Client: My target is a bacterial MoaD/ThiS family protein: MAKVIIPFPLRKYAGNRREVIIDGDNLKETMELLLRQYPGLETINHDSALLSIFINNRLIRTGSEKWDTFILNNEDEIALIIPIAGG
My starting antibody Fv, numbered sequentially along each chain, is: VH: QVQLVQSGAEVKKPGSSVKVSCKASGGSFSKLGISWVRQAPGQGLEWMGSILTKFDLTNYAQKFQGRVTITADESTSTAYMELSSLRSEDTAVYYCARLRSFSLDHWGQGTLVTVSS VL: DIQMTQSPSSVSASVGDRVTITCRASQGINELLNWYQQKPGKAPKLLIYAADILESGVPSRFSGSGSGTDFTLTISSLQPEDFATYYCQQVRGSFTFGQGTKVEIK

Predicted starting complex, target first:
């Protein structure tokens, strides 16, 4: 299970939570499960200018087509960061 | 290919306001981030603020908080930057730029705003 | 705000020289650092983002390195079209630019 940290401007789409625990085995699955719980976060599912992803403070530099290559462990932290609003 | 075309040069009096437009074409406006950056004559680049157009979310540099307003109109694919209470030190070229993945990868041509009495 | 300090302020160099420009952030910014090139009368052009990733179409003689607080832009063999002013930009929080480094003909 990984902790997904929600940036303040998007929390209204995530039940007003700062963080959500998702049981996914890799980044791709984790993002898909997050979207099923919180459909208002749909921008996550697209390669867009609006969002960047960090795993344990490391920027994910690939597009969504390679997200299944990032294997997640328990206690991993995934930060969703909007370049305008910070972390 | 995204293009950003800005409104023309302006001459303003101290104490007045200016509103610069930035029209986007060649992409989906709702997926754009737009930043505003200015450059006074002979000086460096200064970030003023940004907007994520889909969410109408703004963030302003602390220096401009209270004087700058950044907005977007999806129906015309146009972003705006309005700067109030103009002073002579606000004389600068004002750029809009596309914000993508934490970078400014396409820039408008710039708009010269001259503030003089 | 996070302050960015560029050095040097200017460089006199010849075609073929190796040029190194540094930026220091006032606090850690991970890899959230961009480099821009600006020629007189023109808008800036993105060269490098995420500290070390070349923007499409940028010549391979440009490279970036660094993480945390200390960052470097290197031009391995200066060409005539590289005489310009270079800016770093942090994008961790509010965006801030370094003050610029002018690369001039010696």
């Amino acid at each position: 299970m990984a902790k997904v940290i929600i940036p303040f401007p998007l929390r209204k789409y995530a039940g007003n939570r700062r963080e959500v625990i998702i049981d996914g085995d890799n980044l791709k699955e984790t993002m898909e499960l997050l979207l099923r719980q919180y459909p208002g976060l749909e921008t996550i599912n697209h390669d867009s200018a609006l969002l960047s992803i960090f795993i344990n403070n490391r920027l994910i530099r690939t597009g969504s087509e390679k997200w299944d290559t990032f294997i997640l462990n328990n206690e991993d932290e995934i930060a969703l960061i909007i370049p305008i609003a910070g972390g | 290919q995204v293009q950003l075309v800005q409104s023309g040069a302006e001459v303003k009096k101290p104490g007045s306001s200016v509103k610069v437009s930035c029209k986007a074409s060649g992409g989906s406006f709702s997926k754009l981030g737009i930043s505003w950056v200015r450059q006074a004559p002979g000086q460096g680049l200064e970030w003023m603020g940004s907007i994520l157009t889909k969410f109408d979310l703004t963030n302003y540099a602390q220096k401009f908080q209270g004087r700058v307003t950044i907005t977007a109109d999806e129906s015309t694919s146009t972003a705006y930057m309005e700067l109030s209470s103009l002073r002579s030190e606000d004389t600068a070229v004002y750029y809009c730029a596309r914000l993508r993945s934490f970078s400014l990868d396409h820039w408008g041509q710039g708009t010269l705003v001259t503030v003089s009495s | 705000d996070i302050q960015m300090t560029q050095s040097p302020s200017s460089v006199s160099a010849s075609v073929g020289d190796r040029v190194t420009i540094t930026c220091r952030a006032s606090q850690g910014i991970n890899e959230l650092l961009n480099w821009y090139q600006q020629k007189p009368g023109k808008a800036p052009k993105l060269l490098i983002y995420a500290a070390d990733i070349l923007e499409s179409g940028v010549p391979s003689r440009f490279s970036g390195s660094g993480s945390g607080t200390d960052f470097t832009l290197t031009i391995s063999s200066l060409q005539p079209e590289d005489f310009a002013t270079y800016y770093c930009q942090q994008v961790r929080g509010s965006f801030t630019f370094g003050q610029g480094t002018k690369v001039e003909i010696k």

Consultant: The structures and effects I describe come from prediction, not measurement, and real binding may differ.

Client: Characterise the effect of heavy G33S, heavy F102L and light D52N.

Consultant: Heavy G33 grazes target L50, heavy F102 rests against target S52, I81, I82 and P83, and light D52 forms a salt bridge with target R61. Predicted binding suffers, and no reliable pose emerges. Losing an aromatic ring and a charge pair together may be responsible.

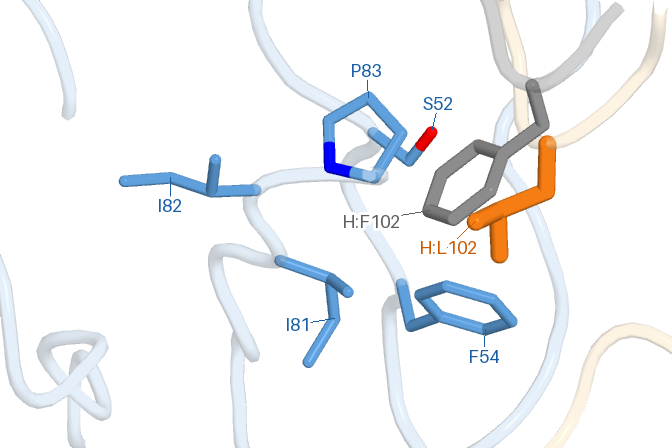
Heavy F102L by target S52, F54 and I81 to P83, with old side chains gray, new ones orange and the target blue. In every panel, a dashed line is a polar contact in that particular model; the text goes by what most predictions agree on, which may be fewer bonds.

Client: How do heavy L52W, N59L and L99R alter the interaction?

Consultant: Heavy L52 contacts target L50, I82 and I84, heavy N59 hydrogen-bonds to target I84's backbone, and heavy L99 meets target P83. The modelled interaction is diminished, with the pose uncertain. This nonpolar stretch may not accept added bulk or charge.

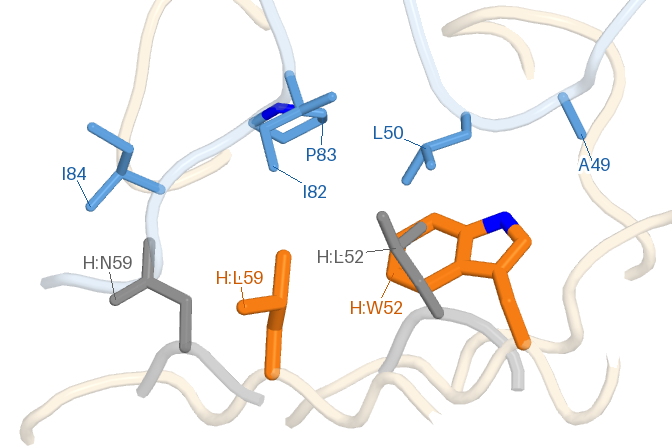
Heavy L52W and N59L near target L50 and I82 to I84.

Client: Do heavy S50R, heavy L99R and light D52V strengthen binding?

Consultant: Heavy S50 skims target I84, while heavy L99 and light D52 engage target P83 and R61. No, predicted binding weakens, without a dependable pose. Arginines are probably hard to bury here, and valine cannot keep the salt bridge.

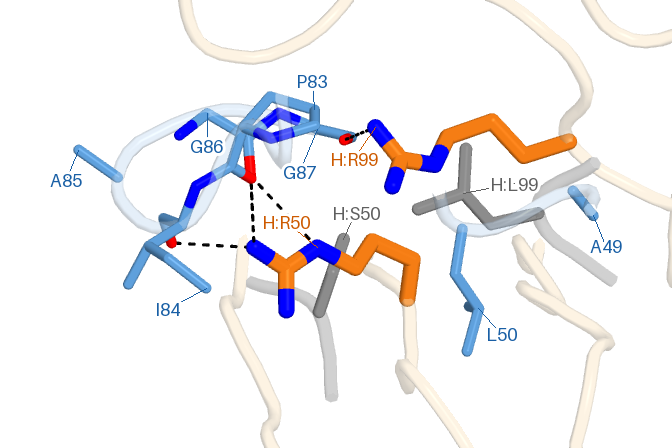
Heavy S50R and L99R near target P83 to G87.

Client: What is the effect of heavy N59D, heavy S101K and light G93S?

Consultant: Heavy N59 bonds to target I84, heavy S101 brushes target S48, A49 and S52, and light G93 has no lasting contact. Predicted binding improves, making this variant the baseline.

Heavy D59 touches target I84 and hydrogen-bonds to target A85's backbone, heavy K101 pairs backbones with target A49, and light S93 stays clear. Light N30 gains target F54, though light E31 loses its salt bridge to target R58. The new hydrogen bonds plausibly help, but no swap is isolated.

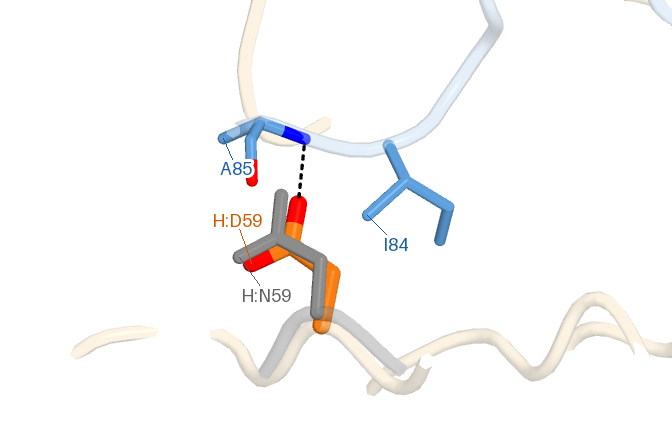
Heavy N59D beside target I84 and A85.

Client: State how heavy L32Y, heavy G33K and light F95Y alter the interaction.

Consultant: Both heavy residues graze target L50, and light F95 leans on target P83. The expected interaction is greatly diminished, and the pose is unresolved. Replacing glycine with a long, charged side chain may crowd the interface.

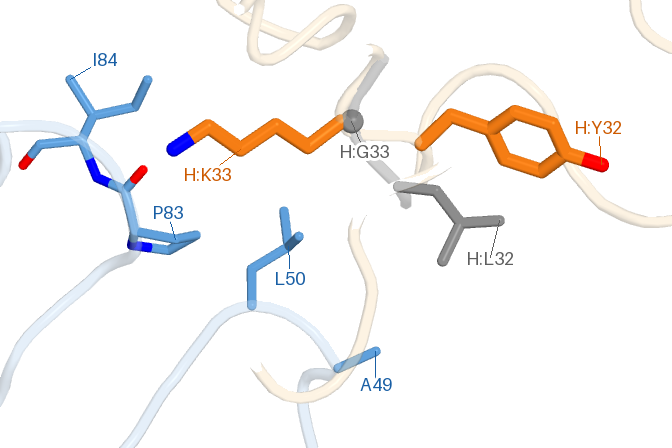
Heavy G33K and L32Y, overlaid on the earlier pose, near target A49, L50, P83 and I84.

Client: Do heavy L32N, heavy K101R and light E31V strengthen binding?

Consultant: Heavy L32 skims target L50, heavy K101 bonds to target A49, and light E31 touches target L59. Yes, predicted binding strengthens, and this becomes the baseline.

Heavy N32 brushes target A49 and L50, heavy R101 keeps the backbone bond, and light V31 still meets target L59. Valine may suit that leucine better than glutamate does, but such similar contacts explain little.

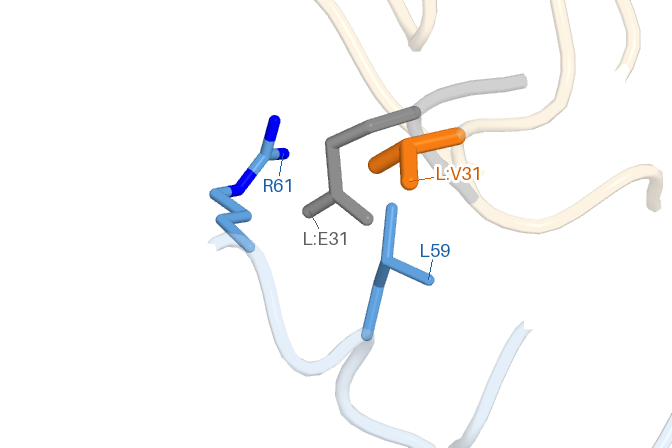
Light E31V near target L59 and R61.

Client: Characterise heavy F102L with light L32R and A50T.

Consultant: Heavy F102 covers target S52 and I81 to P83, light L32 meets target F54, and light A50 makes a backbone hydrogen bond with target R61. Predicted binding suffers badly. Heavy L102 loses target I82, light R32 shifts to target I81, and light T50 trades its bond for contact with target L59. Poorer nonpolar packing probably contributes.

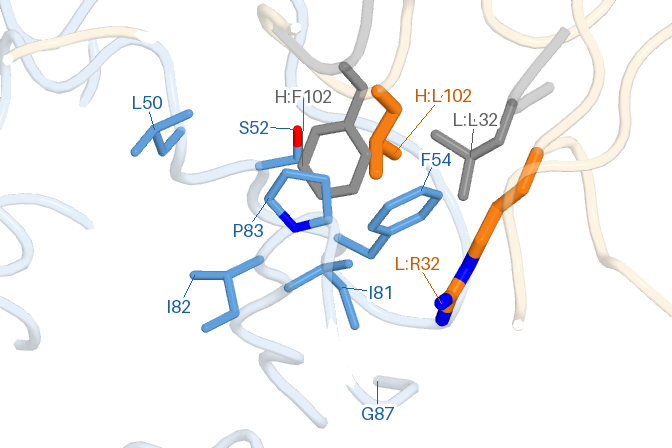
Heavy F102L and light L32R near target S52, F54 and I81 to P83.

Client: How do heavy D59F, light N30L and light L32M alter things?

Consultant: Heavy D59 and light N30 hydrogen-bond to the backbone at target A85 and N57 respectively, and both light residues touch target F54. The modelled interaction is diminished. All the replacements pack against the target, but those bonds vanish, and heavy L52 and L99 leave target P83. Extra nonpolar contact apparently fails to compensate.

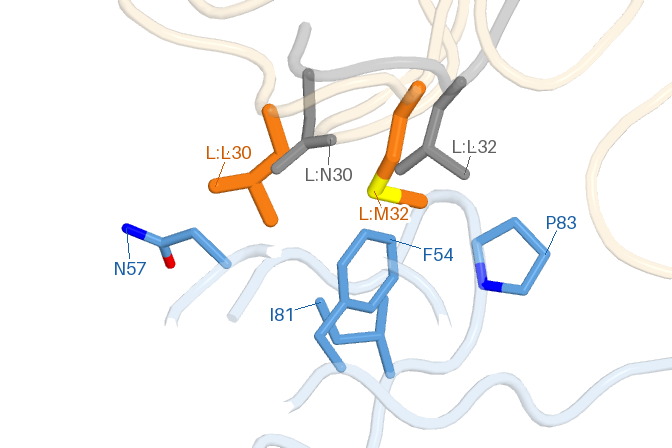
Light N30L and L32M near target F54, N57 and I81.

Client: Do heavy F55N, heavy L99F and light N30Y strengthen binding?

Consultant: Heavy F55 lies against target L10, T43 and L50, heavy L99 against target P83, and light N30 against target F54 and N57. No, predicted binding gets much weaker, with no trustworthy pose. Asparagine probably cannot fill the space the heavy F55 ring occupies.

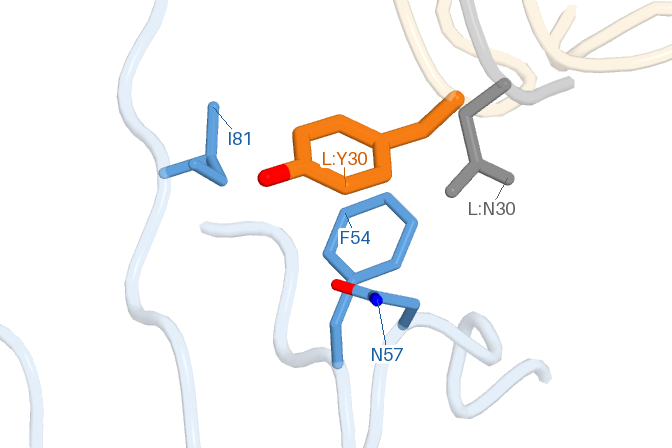
Light N30Y near target F54, N57 and I81.

Client: What is the effect of heavy F55L, light L32F and light F95L?

Consultant: Heavy F55 spans target L10, T43 and L50, while light L32 and F95 meet target F54 and P83. Predicted binding suffers. Light F32 adds target S52 and I81, but heavy L55 keeps only target T43, and light L95 scarcely reaches target P83. Both leucines seem too small to replace rings.

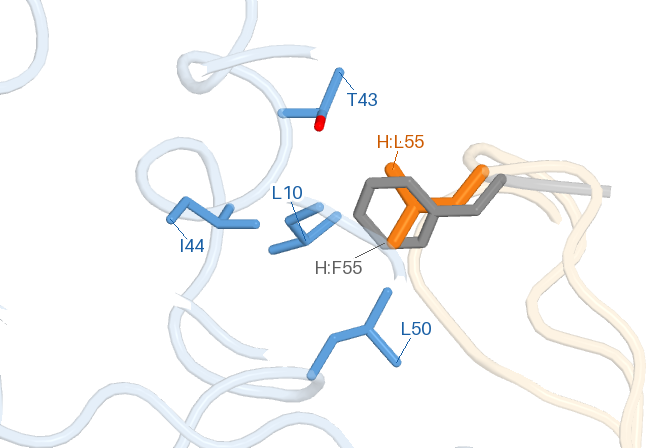
Heavy F55L near target L10, T43, I44 and L50.

Client: State how heavy L52P, light L32V and light F95Y change the interaction.

Consultant: Heavy L52 sits on target P83 and I84, light L32 on target F54, and light F95 on target P83. The expected interaction is sharply diminished, leaving the pose in doubt. Proline may distort the heavy loop, and valine shortens the light chain's reach.

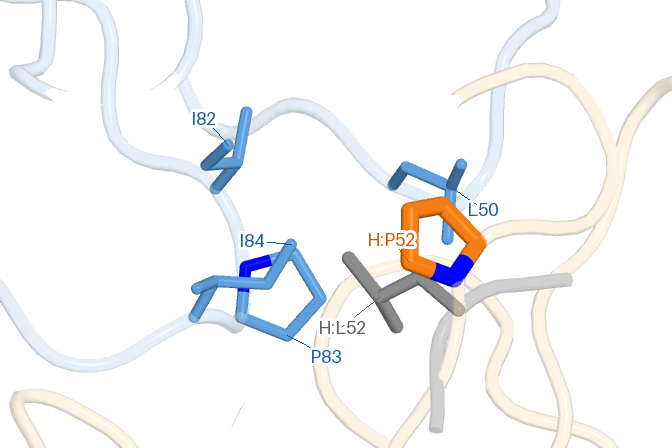
Heavy L52P near target L50 and I82 to I84.

Client: Do heavy T58M, R101P and F102S strengthen binding?

Consultant: Heavy T58 grazes target I84, heavy R101 bonds to target A49, and heavy F102 covers target S52 and I81 to P83. No, predicted binding is far weaker. Heavy M58 has no lasting contact, and heavy S102 merely brushes target S52. Heavy P101 touches target A49 to L51 but has no backbone NH to donate. The lost ring and hydrogen bond probably both matter.

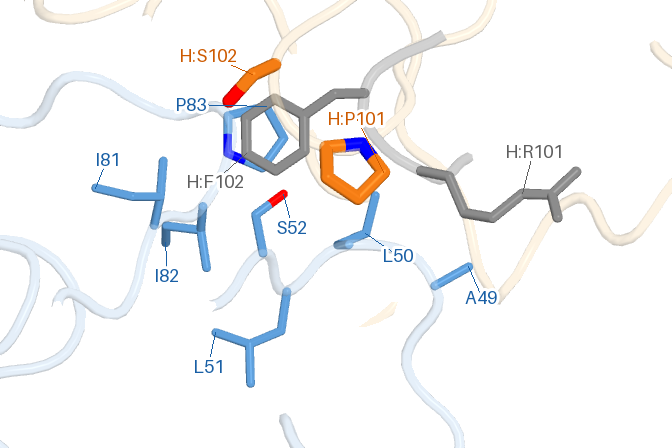
Heavy F102S and R101P near target A49 to S52 and I81 to P83.

Client: Characterise heavy D59S, heavy R100K and light L32V.

Consultant: Heavy D59 bonds to target A85, heavy R100 touches target A49, and light L32 meets target F54. Predicted binding suffers greatly. Heavy K100 keeps its contact, but heavy S59 loses the bond and light V32 hardly reaches target F54. The shorter serine and valine are the likelier causes.

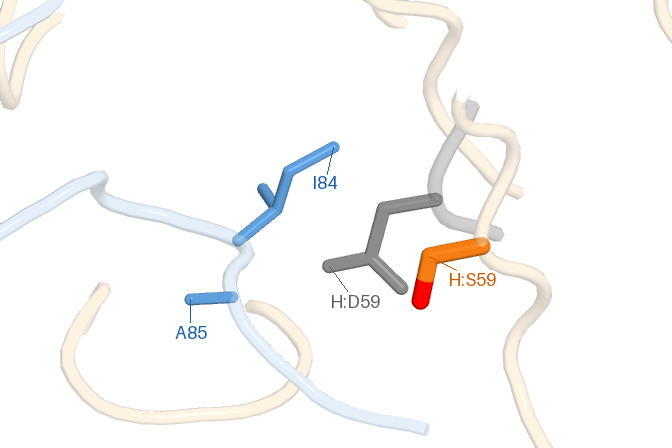
Heavy D59S beside target I84 and A85.

Client: How do heavy G33R, heavy L99D and light L32N alter the interaction?

Consultant: Heavy G33 skims target L50, heavy L99 meets target P83, and light L32 meets target F54. The modelled interaction is severely diminished, and no convincing pose appears. Polar groups facing these nonpolar partners would probably shed water for little return.

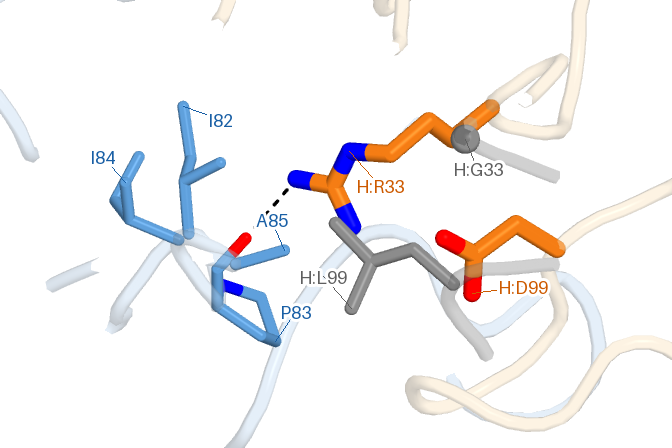
Heavy G33R and L99D near target I82 to A85.

Client: Do heavy N32L, heavy L52V and light V91T strengthen binding?

Consultant: Heavy N32 brushes target A49 and L50, heavy L52 contacts target P83 and I84, and light V91 has no regular partner. No, predicted binding gets far weaker, with the pose unclear. Leucine at heavy 32 is tolerated in earlier baselines, so I suspect the shorter heavy V52, though light T91 could contribute.

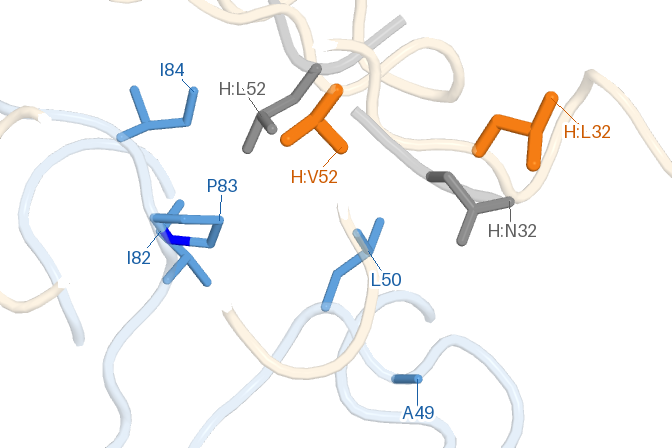
Heavy L52V and N32L near target A49, L50 and I82 to I84.

Client: What is the effect of heavy F55W, light D52Q and light I53D?

Consultant: Heavy F55 contacts target L10, T43 and L50. Light D52 forms a salt bridge with target R61, which light I53 only grazes. Predicted binding improves, so these swaps join the baseline.

Heavy W55 keeps those partners and adds target Y13. Light D53 takes over the salt bridge, while light Q52 rests against the same arginine. The larger ring plausibly fills the patch better, though the swaps share the credit.

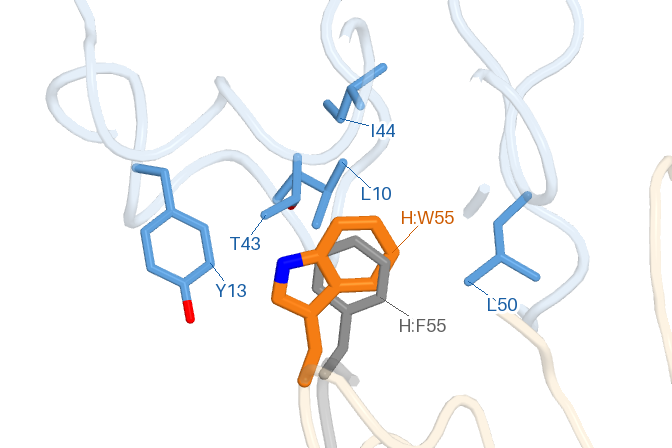
Heavy F55W near target L10, Y13, T43, I44 and L50.

Client: Which design comes out best?

Consultant: That variant does, with far better predicted binding than the start and a moderately confident interface. It carries heavy L32N, F55W, N59D and S101R, plus light E31V, D52Q, I53D and G93S: VH: QVQLVQSGAEVKKPGSSVKVSCKASGGSFSKNGISWVRQAPGQGLEWMGSILTKWDLTDYAQKFQGRVTITADESTSTAYMELSSLRSEDTAVYYCARLRRFSLDHWGQGTLVTVSS VL: DIQMTQSPSSVSASVGDRVTITCRASQGINVLLNWYQQKPGKAPKLLIYAAQDLESGVPSRFSGSGSGTDFTLTISSLQPEDFATYYCQQVRSSFTFGQGTKVEIK

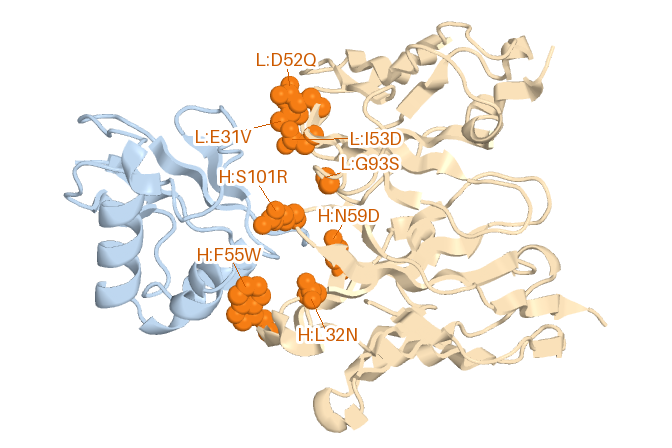
The final complex, target pale blue and binder pale orange, with changed side chains as orange spheres.

Client: What does this target want from a binder?

Consultant: The predictions favor nonpolar cover for target I81 to I84, from leucines at heavy 52 and 99 and phenylalanines at heavy 102 and light 95. They also favor a large aromatic at heavy 55, light L32 against target F54, and an acidic residue facing target R61. Hydrogen bonds to the target's backbone come from heavy D59, heavy 101 and light N30.

They disfavor shrinking those nonpolar side chains, adding charge among them, enlarging heavy G33, or trading the hydrogen bonds for bulk. Since the swaps all come in groups, each preference remains an inference.